The feature to look at first on this target is an arginine on a helix: a long, positively charged side chain that an acidic or aromatic binder residue can use. Beside it runs a strand with a very different character, mostly polar side chains and exposed backbone, with a leucine among them. A good binder has to satisfy both.

The target is BamE from Burkholderiaceae, a subunit of the machinery that inserts beta-barrel proteins into the bacterial outer membrane. The binder is a nanobody, and both chains are numbered sequentially as shown, not by an antibody scheme.

Target sequence: MSRRFAWLRACALILVISACAQPHQQIQPGADEASVIARLGPPRETYNLPDGGRRLMWPTQPMGTTTTAVDIDASGKVVSARQVLQASEFARAQVGVWTRDDVLVNFGRPFETSYFRRMQREVWSYRYQENNITNLIFSFYFDDQGILRLTQKTPDTTRDPSMRGRF
Starting nanobody: QVQLQESGGGLVQAGGSLRLSCAASGSVSPNAMMTWYRQAPGKQREWVATMTGNDQKDYASSVEGRFTLSRDNAKNTVYLQMNSLKPEDTAVYYCNLEQGGTEYWGQGTQVTVSS

Predicted structure:
């Protein structure tokens, strides 16, 4: 009783702290992959990294606005943990250099792909938030060779923050 | 609620230059996407160039290297500097603004490049 009740209280305290902290902040470098999976569940996406490591991802797309990414080295140890759907991460994208694969490995699968026929560009779109309030869509535009040509930030008009919490 | 006014069109010799302006009035979002299209006689309207609110620029392959976008945010105006003009660039040039899922179009400005 007391140990399970203390664990439930500790989980409630973690949940209260997690309302102020994102999941990636609970994952320390040097942790084992097994402990990450115990905390976050199985990853929904996995990408190979050049040094024999892997990037594991927990997207909340299409309905959510976050994707937790954890890099695991070749020995199975955490190198880093990040929330990748944010302005500072999107700013790393290099127009004219990045490919579809670069966007995929950095941000995971988009919630929507489309084709902007007038520009002849394939468009990958990601839901995200700024300042935990403003709902936005970040879009990557690729040419026919799969090279990133343009990025765009737009309001997510399907999401009213004042109404989303009520329904 | 947004109005667009193109200007700067005219007649120019091949190899010459023109600068088009697209001035927007009304409630313009800082995230608005501003695009130039053109339509030559007997042809479909085609994409020329796009500028996003974060000043990223993209060009159709037929104009890349010859046309350059710029912006004056204080005036809500996007410019299309057209250099090394060819007779094939002869068209009506239209400005388009997209924000909040709504598109706005200007009336167009004629560009004629004589050989």
């Amino acid at each position: 009783m007391s140990r399970r009740f203390a664990w439930l209280r500790a989980c409630a305290l973690i949940l209260v702290i997690s309302a102020c902290a994102q999941p990636h902040q609970q994952i320390q470098p040097g942790a084992d992959e097994a402990s990450v999976i115990a905390r976050l569940g199985p990853p929904r996406e996995t990408y190979n990294l050049p040094d024999g490591g892997r990037r594991l991802m927990w997207p909340t797309q299409p309905m959510g606005t976050t994707t937790t990414a954890v890099d695991i080295d070749a020995s199975g140890k955490v190198v880093s943990a990040r929330q990748v759907l944010q302005a500072s991460e999107f700013a790393r994208a290099q127009v004219g250099v990045w490919t579809r694969d670069d966007v995929l490995v950095n941000f995971g699968r988009p919630f929507e792909t489309s084709y902007f026929r007038r520009m002849q560009r394939e468009v990958w779109s990601y839901r995200y938030q700024e300042n935990n309030i403003t709902n936005l869509i970040f879009s990557f535009y690729f040419d026919d060779q799969g090279i990133l040509r343009l990025t765009q930030k737009t309001p997510d008009t399907t999401r009213d923050p004042s109404m989303r919490g009520r329904f | 609620q947004v109005q667009l006014q193109e200007s700067g069109g005219g007649l120019v010799q091949a190899g010459g230059s023109l600068r088009l302006s697209c001035a927007a009035s009304g409630s313009v979002s800082p995230n608005a996407m501003m695009t130039w299209y053109r339509q030559a006689p007997g042809k479909q309207r085609e994409w020329v160039a796009t500028m996003t609110g974060n000043d990223q620029k993209d060009y159709a392959s037929s104009v890349e290297g010859r046309f350059t976008l710029s912006r004056d945010n204080a005036k809500n105006t996007v410019y299309l500097q057209m250099n090394s003009l060819k007779p094939e660039d002869t068209a009506v040039y239209y400005c388009n603004l997209e924000q909040g899922g709504t598109e706005y179009w200007g009336q167009g400005t004629q560009v004629t490049v004589s050989s």

The arginine is R118, and the strand runs from R149 to P155. In the starting design, binder E103 (CDR3) forms a salt bridge with R118, while framework Y37 H-bonds to it and framework W47 lies against R118, M119 and R121. From CDR2, D58 pairs with R121, Q56 H-bonds to T151, and T52 sits on L150 and Q152. From CDR1, the N31 backbone H-bonds to Q152 and M33 covers F116 and Q152.

Everything here about structure and binding is computed; none of it has been measured at the bench. Each candidate is built on the best design so far, which I call the parent sequence.

### Candidate 1: N31->V/M33->F/T50->L

Once N31->V/M33->F/T50->L is introduced, the predicted interaction between this binder and the target weakens sharply. In the parent sequence, N31 lies against target K153 and its backbone H-bonds to Q152, M33 covers F116 and Q152, and T50 only grazes M119 and L150. With the three substitutions, the model finds no reliable placement, so there are no new contacts to compare. Greasier side chains may suit the polar Q152/K153 end poorly, but the three changes can't be separated. The parent sequence stays.

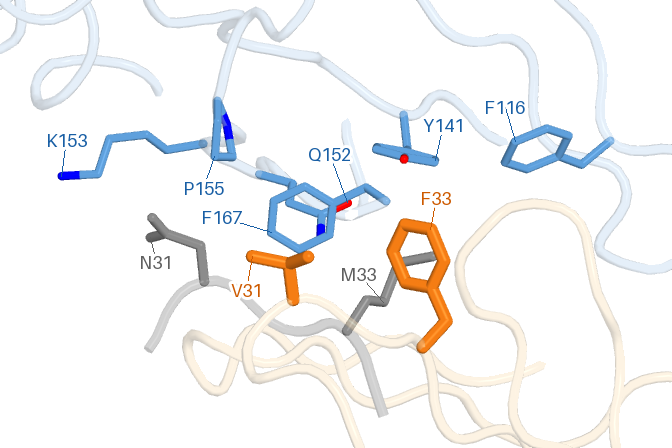
Close-up of N31->V and M33->F near target residues F116, Q152 and K153, with the old side chains gray, the new ones orange and the target's residues blue. Only one of the repeated predictions is pictured each time, with dashes for its possible hydrogen bonds; only those that persist from model to model count as bonds in the text.

### Candidate 2: T52->K

Consequence of T52->K: much weaker binding, as modelled. T52 is a CDR2 residue resting on target L150 and Q152. Lysine at this position leaves the model without a trustworthy pose. A plausible reason is that a long, charged side chain is a poor replacement for a small one next to L150, with R149 also nearby. The substitution is dropped.

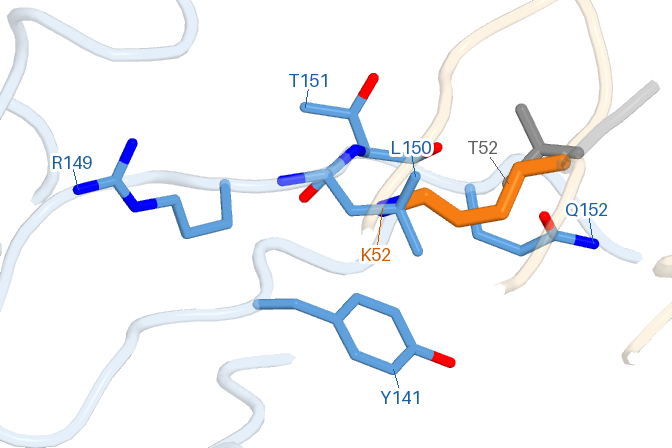
Close-up of T52->K, laid onto the earlier design's pose, near target residues R149, L150, T151 and Q152.

### Candidate 3: N31->K/K57->E/E103->D

With N31->K/K57->E/E103->D in place, the target is engaged far worse than by the parent sequence, according to the prediction. N31 sits by target K153, K57 skims R149 and L150, and E103 holds the salt bridge to R118. No dependable interface is modelled afterwards. Lysine at 31 would put like charges near each other at K153, which may hurt, but nothing here says which of the three substitutions does the damage. None is kept.

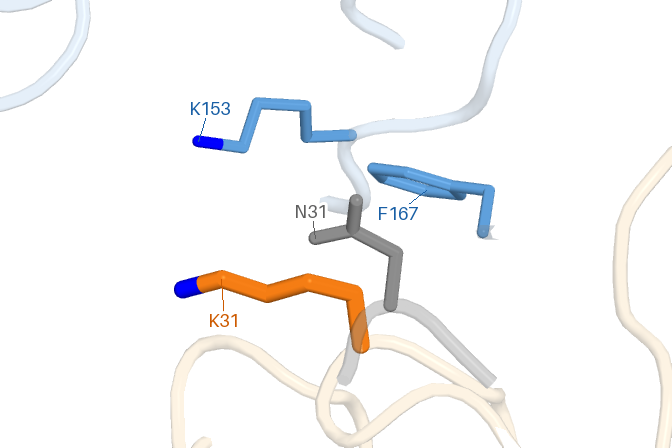
Close-up of N31->K near target residues K153 and F167.

### Candidate 4: E103->D

The sequence containing E103->D is predicted to bind the target much more loosely. This tests one of the previous substitutions alone, and it is enough for a large loss by itself. E103 pairs with target R118; aspartate keeps the negative charge but is one carbon shorter, and the model no longer settles on a convincing pose. The likely inference is that reach matters here as well as charge. E103 remains.

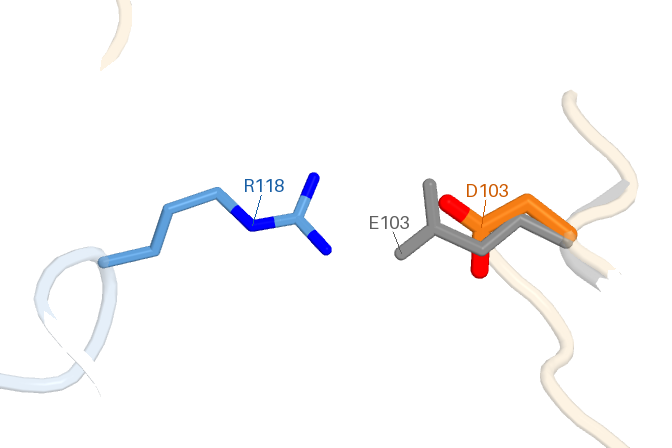
Close-up of E103->D, laid onto the earlier design's pose, near target residue R118.

### Candidate 5: N31->D/M33->D/T52->F

Modelling of N31->D/M33->D/T52->F against the target places it far below the parent sequence. N31 and M33 cover the Q152 side of the site, and T52 rests on L150 and Q152. The predicted interface is lost altogether. Trading M33 for a charged residue probably gives up useful nonpolar contact with F116, and phenylalanine is far bulkier than threonine, but the shares of blame are unknown. The parent sequence is still the starting design.

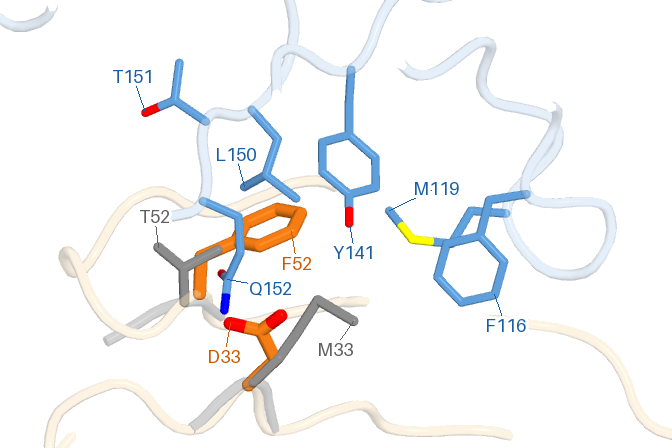
Close-up of T52->F and M33->D, laid onto the earlier design's pose, near target residues F116, L150 and Q152.

### Candidate 6: T52->G

Once T52->G is introduced, the predicted interaction between this binder and the target strengthens. Glycine has no side chain, so the contact with target Q152 goes and only a light touch on L150 is left. Neighbors shift: T50 now rests on L150, Q56 reaches V95 and D58 reaches R149. In exchange, M33 leaves F116, Y37 loses its H-bond to R118 and D58 leaves M119. One reading is that less bulk at 52 lets the rest of CDR2 sit better, though the mixed contacts don't prove it. G52 is carried forward.

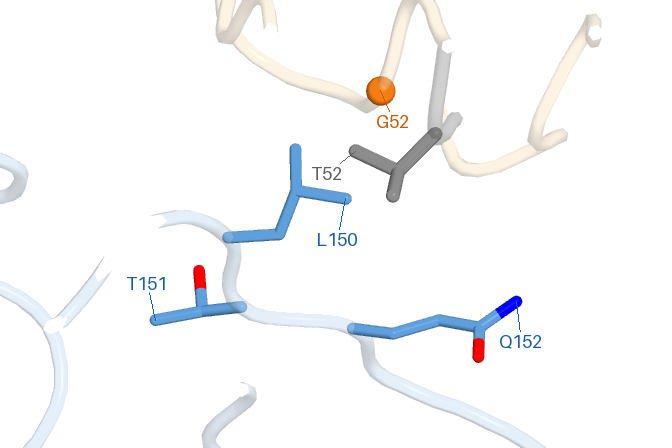
Close-up of T52->G near target residues L150, T151 and Q152.

### Candidate 7: T50->N/Q56->S/Y59->F

Consequence of T50->N/Q56->S/Y59->F: much weaker binding, by prediction. N50 keeps M119 but gives up L150. S56 still H-bonds to the backbone of target T151 and touches L150, but it loses V95 and a second H-bond to T151. Position 59 grazes R121 before and after. New contacts appear too, including backbone H-bonds from N31 and G53 to Q152, so the size of the drop isn't fully explained. Serine's shorter reach is a reasonable suspect, not a proven one. All three are discarded.

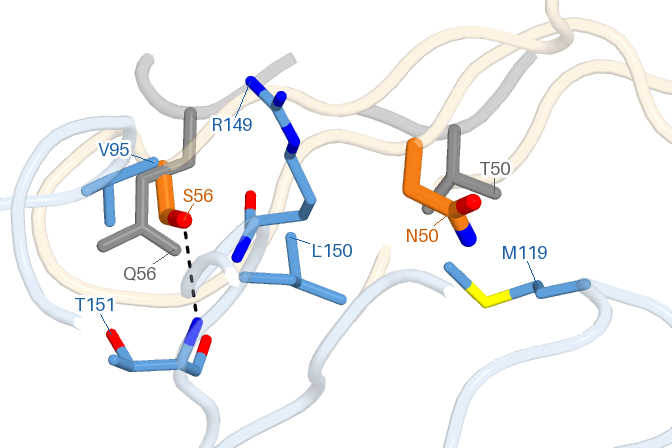
Close-up of Q56->S and T50->N near target residues V95, M119, L150 and T151.

### Candidate 8: N31->I

With N31->I in place, the target is engaged far worse than by the parent sequence, in the model's estimate. In this parent, N31 merely brushes K153. Isoleucine makes only glancing contact with F116, S139, Y141 and Q152, and the whole binder shifts, pulling T50 and D58 off L150. It seems that a nonpolar side chain finds no firm footing here and costs CDR2 its placement. N31 returns.

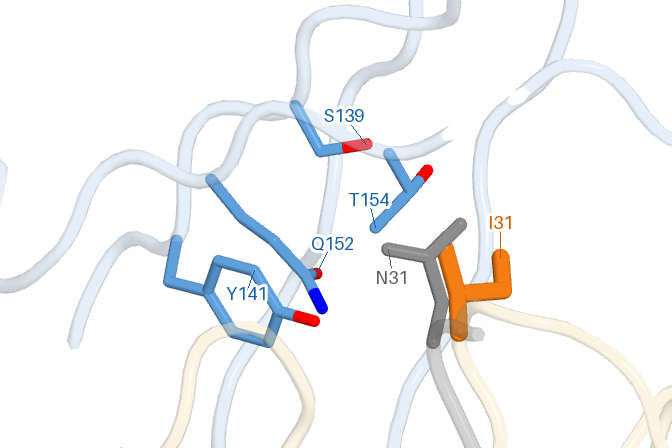
Close-up of N31->I, with the old binder laid onto the new pose, near target residues S139, Y141 and Q152.

### Candidate 9: N31->Y

The sequence containing N31->Y is predicted to bind the target with about the same tightness. Y31 gains plenty locally: it lies across L136, K153, T154 and P155, and its backbone H-bonds to Q152. Y37 also H-bonds to R118 again. Against that, T50 leaves L150, and Q56 gives up V95 and L150 for T151. Gains at CDR1 may be offset by losses in CDR2. The parent sequence is unchanged, so N31 stays for now.

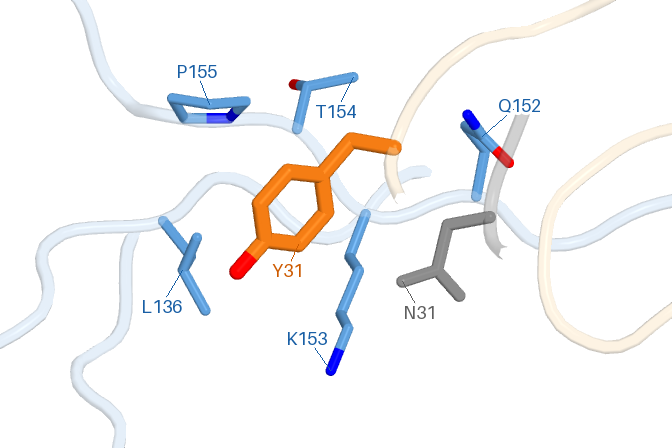
Close-up of N31->Y near target residues L136, Q152, K153, T154 and P155.

### Candidate 10: N31->Y/G53->D/D55->G

Modelling of N31->Y/G53->D/D55->G against the target places it above the parent sequence. Y31 again covers L136, K153 and P155, with its backbone H-bonded to Q152. G53 had no steady contact; D53 adds a backbone H-bond to Q152, a side-chain H-bond to the backbone of K153, and contact with both residues. An acidic side chain plausibly suits the neighborhood of K153. Position 55 has no steady contact either way, though N54 now H-bonds to T151. Since N31->Y alone is neutral, the gain seems to need the CDR2 changes, but which one isn't settled here. All three are carried forward.

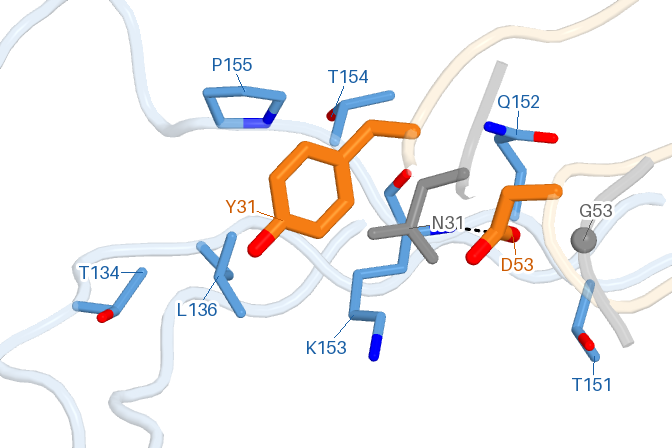
Close-up of N31->Y and G53->D, with the old binder laid onto the new pose, near target residues L136, Q152, K153 and P155.

### Candidate 11: G100->Q

Once G100->Q is introduced, the predicted interaction between this binder and the target persists essentially unaltered. G100, in CDR3, has no steady contact, while Q100 reaches P155. A polar side chain against a proline probably offers little, so an extra contact needn't mean extra affinity. G100 stays.

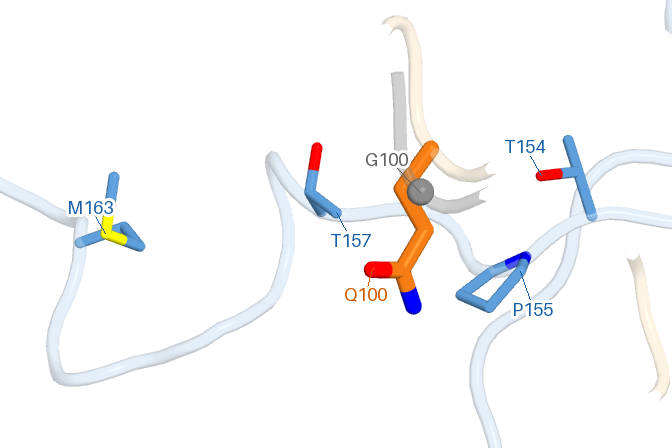
Close-up of G100->Q near target residues T154, P155, T157 and M163.

### Candidate 12: D58->E

Consequence of D58->E: much weaker binding, as computed. D58 pairs with target R121 and lies against R149 and L150. Glutamate has the same charge and one more carbon, yet the model can't place the binder with any certainty. This mirrors E103->D: charge alone doesn't seem to be enough, and length matters too. D58 stays.

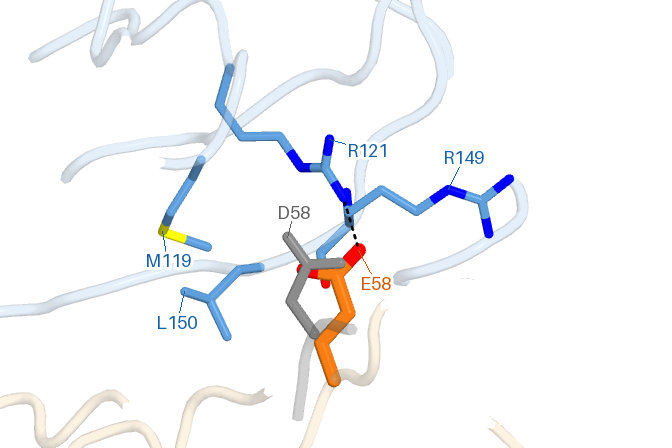
Close-up of D58->E near target residues M119, R121, R149 and L150.

### Candidate 13: Y31->D

With Y31->D in place, the target is predicted to be engaged far worse than by the parent sequence. An acid near K153 looks sensible on paper, but D31 only skims that lysine. The contacts with L136 and P155 go, as do the backbone H-bonds to Q152 from positions 31 and 53, and D58 leaves L150. A new H-bond from E98 to Q152 doesn't make up for it. The broad aromatic surface is probably what counts. Y31 stays.

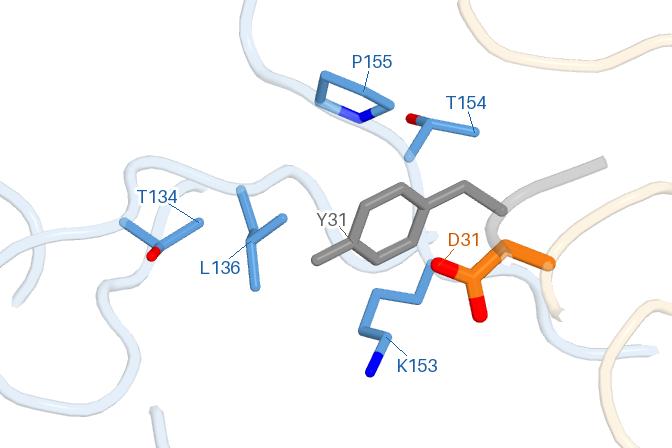
Close-up of Y31->D near target residues L136, K153, T154 and P155.

### Candidate 14: T102->D

The sequence containing T102->D is predicted to bind the target with practically unchanged tightness. T102 has no steady contact, and D102 just grazes G165. E98 gains a salt bridge with R118, yet the prediction hardly moves, and the contacts don't say why. T102 stays.

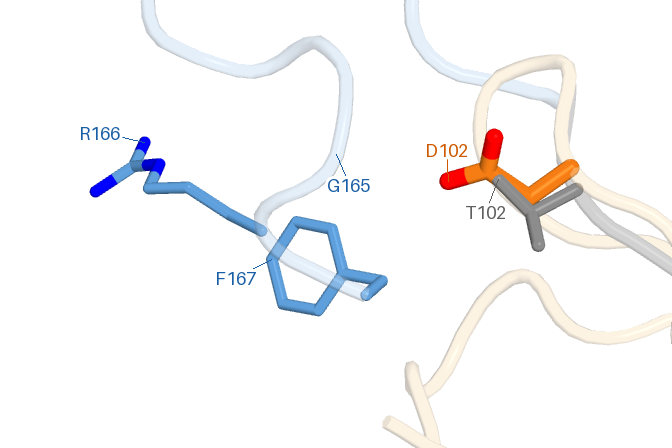
Close-up of T102->D near target residues G165, R166 and F167.

### Candidate 15: G52->S

Modelling of G52->S against the target places it above the parent sequence. G52 only brushes L150 and Q152. S52 rests on L150, and its side chain H-bonds to the backbone of T151. A small polar side chain appears to add a useful bond without the bulk of the lysine or phenylalanine tried earlier. S52 is carried forward.

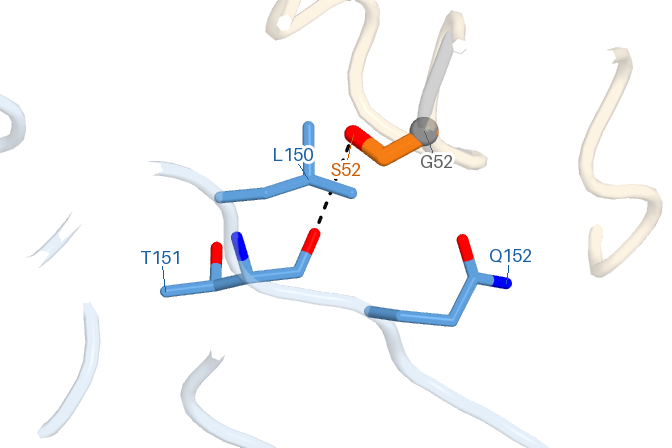
Close-up of G52->S near target residues L150, T151 and Q152.

### Candidate 16: D53->G

Once D53->G is introduced, the predicted interaction between this binder and the target weakens. G53 keeps the backbone H-bond to Q152 but loses the side-chain H-bond to the backbone of K153 and the contact with both residues. S52, Q56 and D58 pick up new contacts, including a D58 salt bridge with R149, without compensating. This isolates position 53 and suggests that the aspartate side chain earns its place. D53 stays.

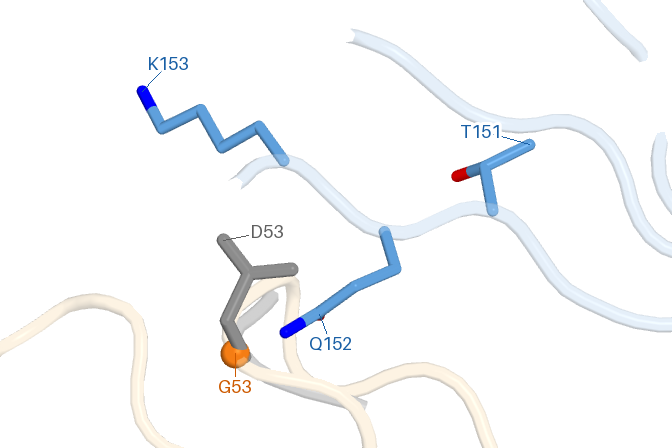
Close-up of D53->G near target residues T151, Q152 and K153.

### Where this ends up

The best design overall is the parent sequence left standing after candidate 16. It carries N31->Y/T52->S/G53->D/D55->G relative to the start and is predicted to bind far better than the starting nanobody.

Best design: QVQLQESGGGLVQAGGSLRLSCAASGSVSPYAMMTWYRQAPGKQREWVATMSDNGQKDYASSVEGRFTLSRDNAKNTVYLQMNSLKPEDTAVYYCNLEQGGTEYWGQGTQVTVSS

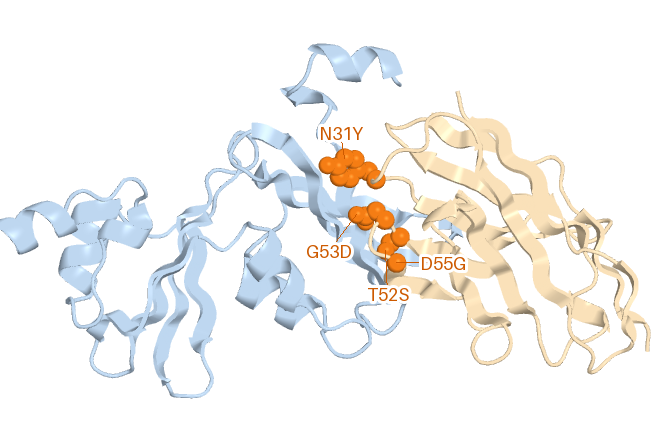
The whole final complex, with the target pale blue, the binder pale orange, and the side chains that differ from the start shown as orange spheres.

### What this target wants from a binder

The predictions favor acids of the right length facing the arginines: glutamate at 103 for R118 and aspartate at 58 for R121. Swapping either for the other acid is modelled as a large loss. Y37 and W47 also contact R118 but were never varied, so keeping them is the cautious choice.

Along the strand, they favor a small residue at 52, with serine ahead of glycine and glycine ahead of threonine; avoid lysine, and probably phenylalanine, which was only tried in company. Aspartate at 53 is supported by its removal. At 31, tyrosine is favored alongside the CDR2 changes, though it is neutral alone; isoleucine and aspartate are poor there, and valine and lysine appear only in failed combinations.

Keep Q56, T50 and M33 by default: their replacements failed only in groups, so the evidence is suggestive. The value of glycine at 55 is unresolved. Positions 100 and 102 look tolerant of the one change tried at each, and they show that a new contact is not automatically a better binder.